User: The target is a bacterial ANTAR domain-containing protein.

Target sequence: MGRPVGAAAWAHALGVHENDVPGVLFGLVRALRGIDEQVIKVRSLVHSGPDPDLDTALLVMERATHEATAQVEDAHREVVRHA

Starting minibinder sequence: MSLLERIERKVEEIEENAEDAQDFVIRLLELFAGEIFMSPEGRKQIKALLKKRPEAKEFLFAIIDTMFDILIELDPENAEEYRRLKRRIRREYR

Structure prediction before any mutation:
């Protein structure tokens, strides 16, 4: 229930050593941000066209990915705090 | 129901029901793969985009590759299925 509370819980979930958990979570943040960068590029090409449904769907994707990034950042901070 | 309406509703459900950040990311990326890249509506609109703007392909493939890399990292029990699905999606838009 709720979120993993420490490095041990995340290590179990990710299948890595506890010492690797902060790096894996930080890498996940970078990967999610990379998705958003590419979504913005696709949206710029869609936006110049006549089909707003895909552009708006990609906007929702971008916003949801931003929220996911924030949750992983919070998890990273909590793992570091409890280390 | 439009692509947008379906995605908005399902994102809201994930935000309400996800157990933790890992679960949220997994559910979200599976939603995007299914609704944007594999649904009939998503396929139609992405193929139309690629006809008009073939330069979008490299950005779309970067999104696809990164999504499945994350899924494999967070959910390794299903890694082979994610690899097969990634290959299928990339073939679809080749």
């Amino acid at each position: 229930m709720g979120r993993p509370v420490g490095a041990a819980a995340w290590a179990h979930a990710l299948g890595v050593h506890e010492n690797d958990v902060p790096g894996v979570l930080f890498g996940l943040v970078r990967a999610l941000r990379g998705i958003d960068e590419q979504v913005i590029k696709v949206r710029s090409l869609v936006h110049s066209g006549p089909d707003p449904d895909l552009d708006t769907a990609l906007l929702v994707m971008e916003r949801a990915t931003h929220e996911a990034t924030a949750q992983v950042e919070d998890a990273h901070r909590e793992v570091v705090r409890h280390a | 129901m439009s692509l947008l309406e379906r995605i908005e509703r399902k994102v809201e459900e994930i935000e309400e029901n996800a157990e933790d950040a890992q679960d949220f990311v997994i559910r979200l990326l599976e939603l995007f793969a299914g609704e944007i890249f594999m649904s009939p509506e998503g396929r139609k609109q992405i193929k139309a985009l690629l006809k008009k703007r073939p330069e979008a392909k490299e950005f779309l493939f970067a999104i696809i590759d990164t999504m499945f890399d994350i899924l494999i990292e967070l959910d390794p029990e299903n890694a082979e299925e994610y690899r097969r699905l990634k290959r299928r999606i990339r073939r679809e838009y080749r």

Model: All structures and outcomes here are computed predictions, with nothing measured in a lab.

User: What's the effect of the binder edit L4->V on binding?

Model: Positive, by prediction. In the binder's first helix, L4 rests against the target's T56 and V60. The shorter valine keeps T56, gives up V60 and meets D53 and A57, which suggests that a compact hydrophobic side chain seats better here. This variant becomes the working design.

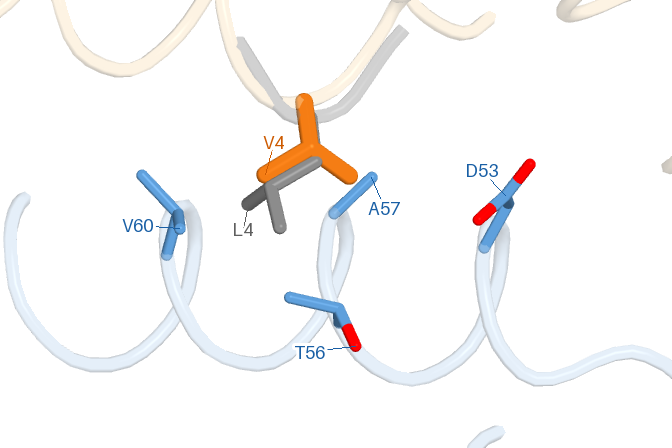
L4->V, with the old side chain in gray, the new one in orange, and target residues D53, T56, A57 and V60 in blue. Throughout, dashed lines are the polar contacts of just the one model drawn; the text counts only contacts that most of the models share.

User: Characterise the binding outcome of Q45->I with A62->D.

Model: Greatly impaired binding is predicted. In helix 3, Q45 hydrogen-bonds to the backbone of target L54, while isoleucine touches L54 and D51 but cannot make that bond. In helix 4, position 62 stays against target Q38 but now carries a charge. Binder L3, V4 and I46 also lose contacts. Either the missing bond or a poorly accommodated carboxylate could be responsible, and neither edit is kept.

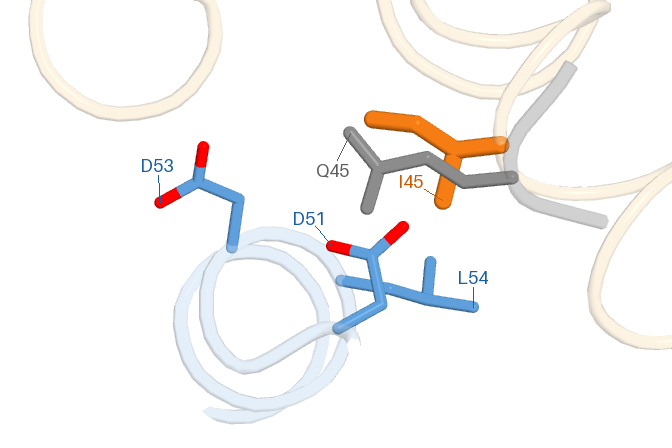
Q45->I beside target residues D51, D53 and L54.

User: What are E15->W and I36->T likely to do to binding?

Model: Likely diminish it sharply, the prediction says. Binder E15 has no stable partner, while I36 in helix 2 lies against target L58 and M61. The variant cannot be placed reliably on the target, so its new contacts are unknown. A polar threonine may weaken that hydrophobic patch, or the bulky tryptophan may interfere. Both edits are dropped.

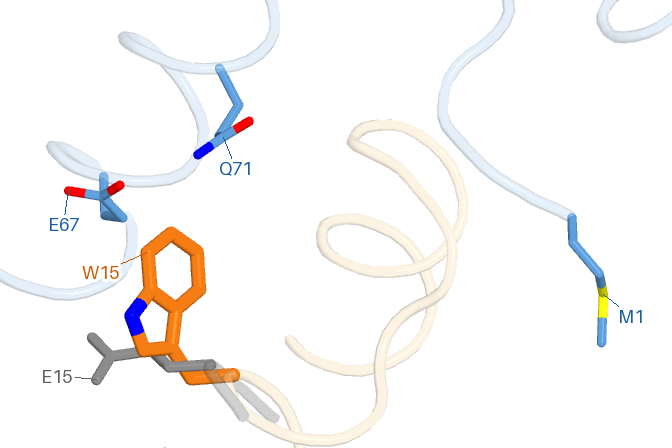
E15->W with target residues M1, E67 and Q71.

User: What's the effect of T66->A with I70->P, in brief?

Model: Strongly negative, as modelled. In helix 4, T66 touches target A31 and I35, and I70 covers L28, A31 and L32. Alanine retains only I35, and proline only A31. Proline also lacks the backbone NH that a helix needs, so distortion may add to the loss of hydrophobic surface, although the edits aren't tested separately. The working design stands.

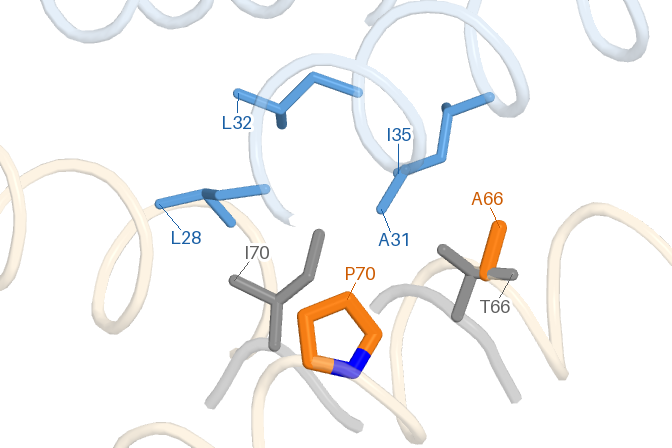
I70->P and T66->A with target residues L28, A31, L32 and I35.

User: Characterise the outcome of E8->N with L49->I.

Model: Impaired binding is expected. Binder position 8 touches target V60 either way. L49 in helix 3 reaches target L45, V46 and L54, whereas isoleucine loses L45, perhaps because branching near the backbone fits this patch less well. Binder R53 gains a hydrogen bond to the backbone of target L45, apparently without making up the difference. Neither edit carries forward.

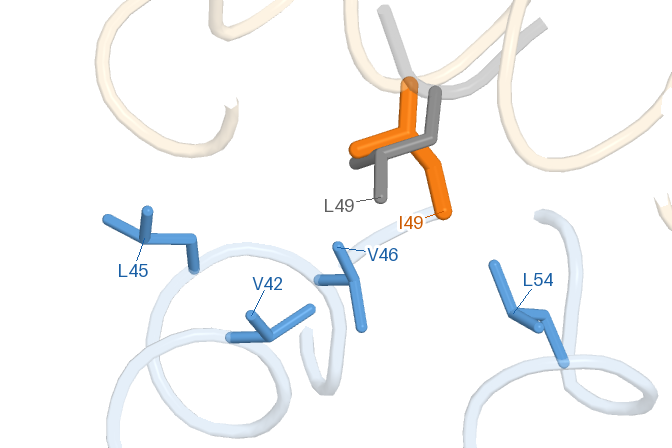
L49->I among target residues V42, L45, V46 and L54.

User: What are I7->L and E15->R likely to do?

Model: Likely enhance binding, by prediction. Both sit in helix 1. Position 7 shifts from target V60 to A57, and R15 forms a salt bridge with target E67, where the like-charged glutamate has no lasting contact. Binder Q22 also gains a hydrogen bond to the backbone of target A13. Charge pairing is a plausible reason, but the leucine's fit may matter too. Both edits join the working design.

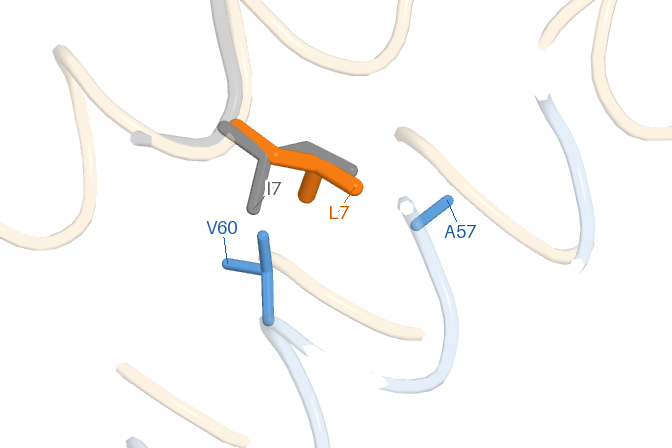
I7->L with target residues A57 and V60.

User: What's the effect of E8->K with F59->H?

Model: Neutral, as computed. Binder position 8 still touches target V60 despite the reversed charge. F59 in helix 4 lies against target K41 and L45, and histidine keeps K41 but trades L45 for a hydrogen bond to Q38. The polar gain may offset the hydrophobic loss. The working design stays as it is.

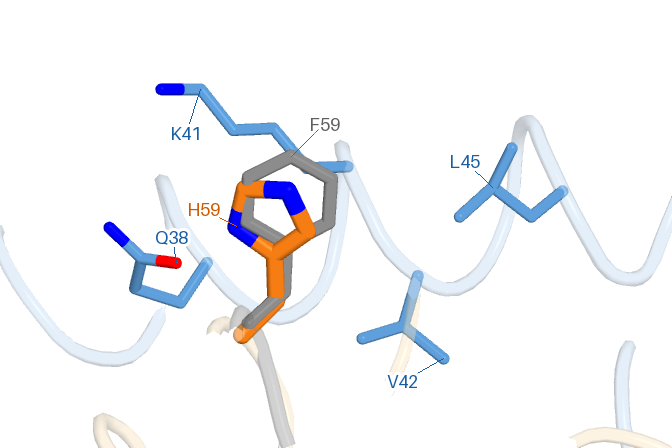
F59->H with target residues Q38, K41, V42 and L45.

User: Characterise the binding outcome of Q45->H.

Model: Predicted binding is essentially unchanged. Histidine stays against target L54 but replaces glutamine's bond to that backbone with a hydrogen bond to target D51. Elsewhere, binder F32 and M67 gain contacts while E8 and I46 lose them. It looks like an even exchange, and the edit isn't adopted here.

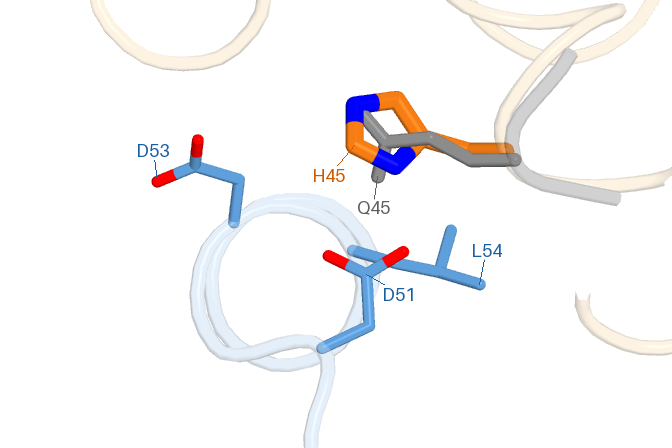
Q45->H beside target residues D51, D53 and L54.

User: What's T66->I likely to do to binding?

Model: Likely nothing, going by the prediction. Isoleucine keeps threonine's contacts with target A31 and I35 and adds G34, so the hydroxyl seems dispensable on this nonpolar stretch. Changes elsewhere, including loss of binder Q22's bond to target A13, may cancel any benefit. T66 stays.

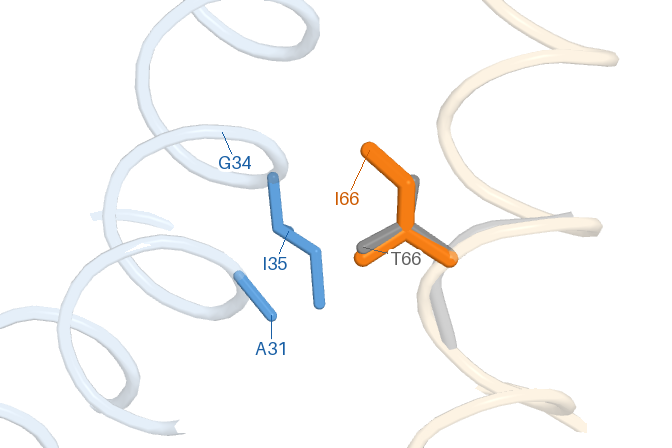
T66->I against target residues A31, G34 and I35.

User: What's the effect of K52->R with F59->H?

Model: Neutral, by prediction. K52 in helix 3 only grazes target P50, while arginine settles against it and hydrogen-bonds to the backbone of target L45. H59 again bonds to target Q38 and lets go of L45. New hydrogen bonds may yield little when their partners must first give up water. Neither edit is kept.

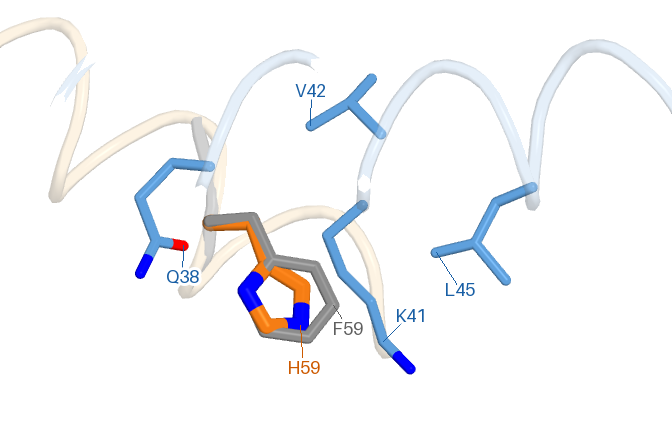
F59->H near target residues Q38, K41, V42 and L45.

User: Characterise the outcome of A21->H with I63->M.

Model: Impaired binding, as modelled. In helix 2, A21 touches target Q71, and histidine adds a hydrogen bond to it and contact with W10. In helix 4, methionine keeps I63's contacts with target Q38 and V39 and also reaches M61. These gains don't explain the decline, though crowding at 21 or methionine's flexibility might. Both edits are set aside.

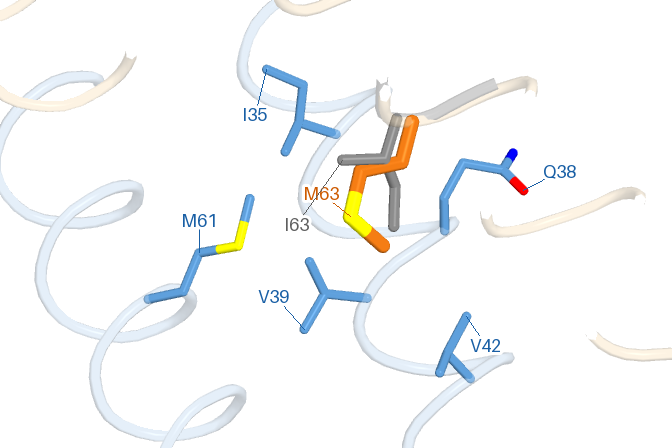
I63->M among target residues I35, Q38, V39, V42 and M61.

User: What are R15->L and E73->F likely to do?

Model: Likely nothing to predicted binding. Leucine still touches target E67 but cannot form the salt bridge. In helix 4, E73 hardly reaches target V24, whereas phenylalanine lies against V16 and V24. That hydrophobic gain may balance the lost charge pair, or both effects may be small. The working design keeps R15 and E73.

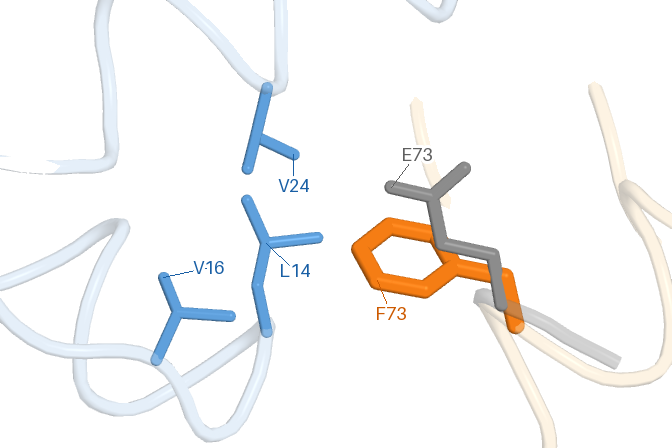
E73->F with target residues L14, V16 and V24.

User: What's the effect of F59->H alone?

Model: Neutral, as computed. Histidine once more keeps target K41, loses L45 and bonds to Q38. With no accompanying edit, this supports the idea that the two rings serve about equally well here. F59 remains.

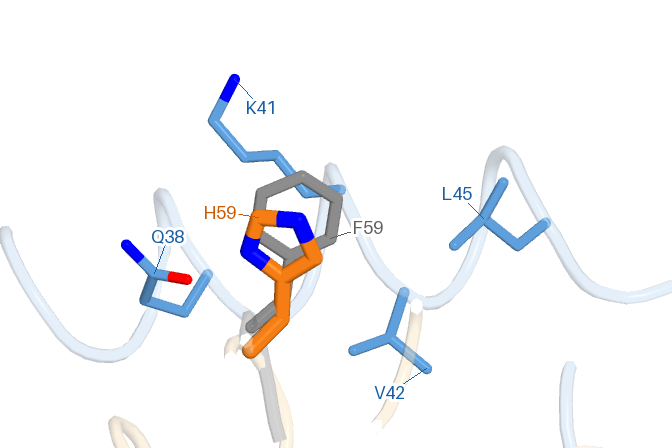
F59->H alongside target residues Q38, K41, V42 and L45.

User: Characterise the binding outcome of E41->D.

Model: Binding is expected to stay about the same. At this position in binder helix 3, neither glutamate nor aspartate engages the target consistently, so shortening the side chain while keeping its charge probably matters little. The edit isn't retained.

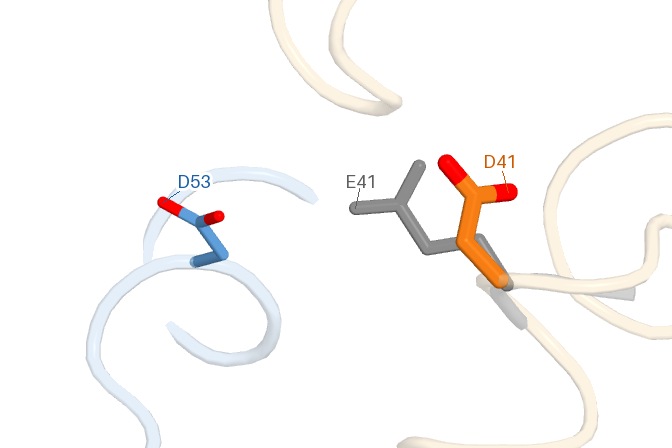
E41->D with target residue D53.

User: What are Q22->R and Q45->H likely to do together?

Model: Likely enhance binding, the prediction says. In helix 2, Q22 touches target W10 and bonds to the backbone of A13, while arginine lies against both without that bond. H45 again bonds to target D51 and stays against L54, and binder A21 gains contact with target W10. Since Q45->H alone is neutral, the gain may come from arginine's long side chain or from the combination, but Q22->R isn't tested alone. Both enter the working design.

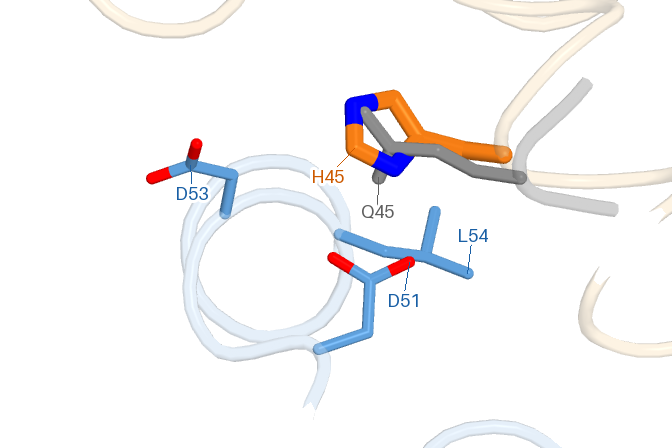
Q45->H with target residues D51, D53 and L54.

User: What's the effect of A21->Y?

Model: Negative, by prediction. Tyrosine keeps alanine's contacts with target W10 and Q71 and extends to A75, but nearby binder F24 loses its contact with Q71. The large ring may disturb a close fit between the helices, which would also agree with the decline in the variant carrying H21. A21 stays.

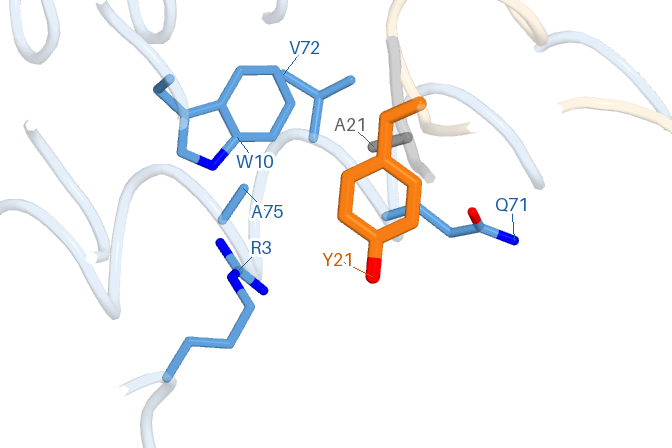
A21->Y among target residues R3, W10, Q71, V72 and A75.

User: Which design comes out best overall?

Model: The working design carrying L4->V, I7->L, E15->R, Q22->R and Q45->H. It is predicted to bind far better than the starting design, and its interface is modelled with confidence.

Final sequence: MSLVERLERKVEEIRENAEDARDFVIRLLELFAGEIFMSPEGRKHIKALLKKRPEAKEFLFAIIDTMFDILIELDPENAEEYRRLKRRIRREYR

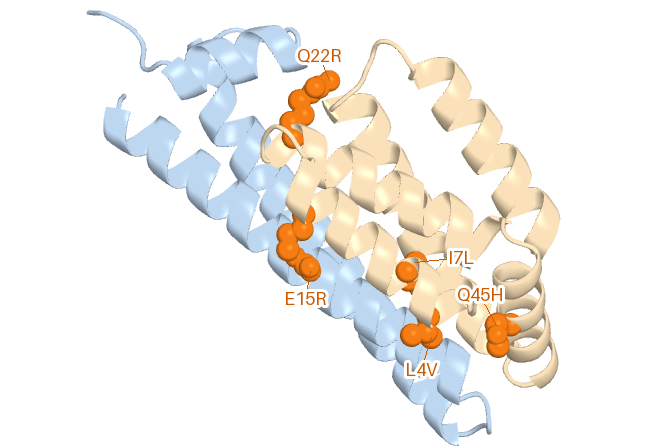
The whole final complex, with the target in pale blue, the binder in pale orange and side chains that differ from the start as orange spheres.

User: What does this target want from a binder?

Model: The predictions favor a broad hydrophobic face that fits the target's helices closely. Binder V4, L7 and V11 meet target T56, A57 and A64, while binder F24, L28, F32 and I36 follow the target from M61 to Q71. Binder L49 sits against target V46 and L54, and binder L60, I63, T66, I70 and L74 cover the target helix from L28 to V42. Many of these positions are never edited, so their role is inferred from contacts alone.

Around that face, the favored designs have arginine at 15 opposite target E67, arginine at 22 against target W10 and A13, and a hydrogen-bonding side chain at 45 near target D51 and L54, though the gains all come from paired edits. Binder position 59 accepts phenylalanine or histidine, and 66 accepts threonine or isoleucine.

The predictions favor keeping binder position 4 compact and avoiding bulky rings at 21. Paired edits also caution against proline in helix 4, less hydrophobic contact at 36, 49 or 70, and isoleucine at 45 together with aspartate at 62. Fit appears to matter more than added contact, since several variants reach more of the target with no predicted gain.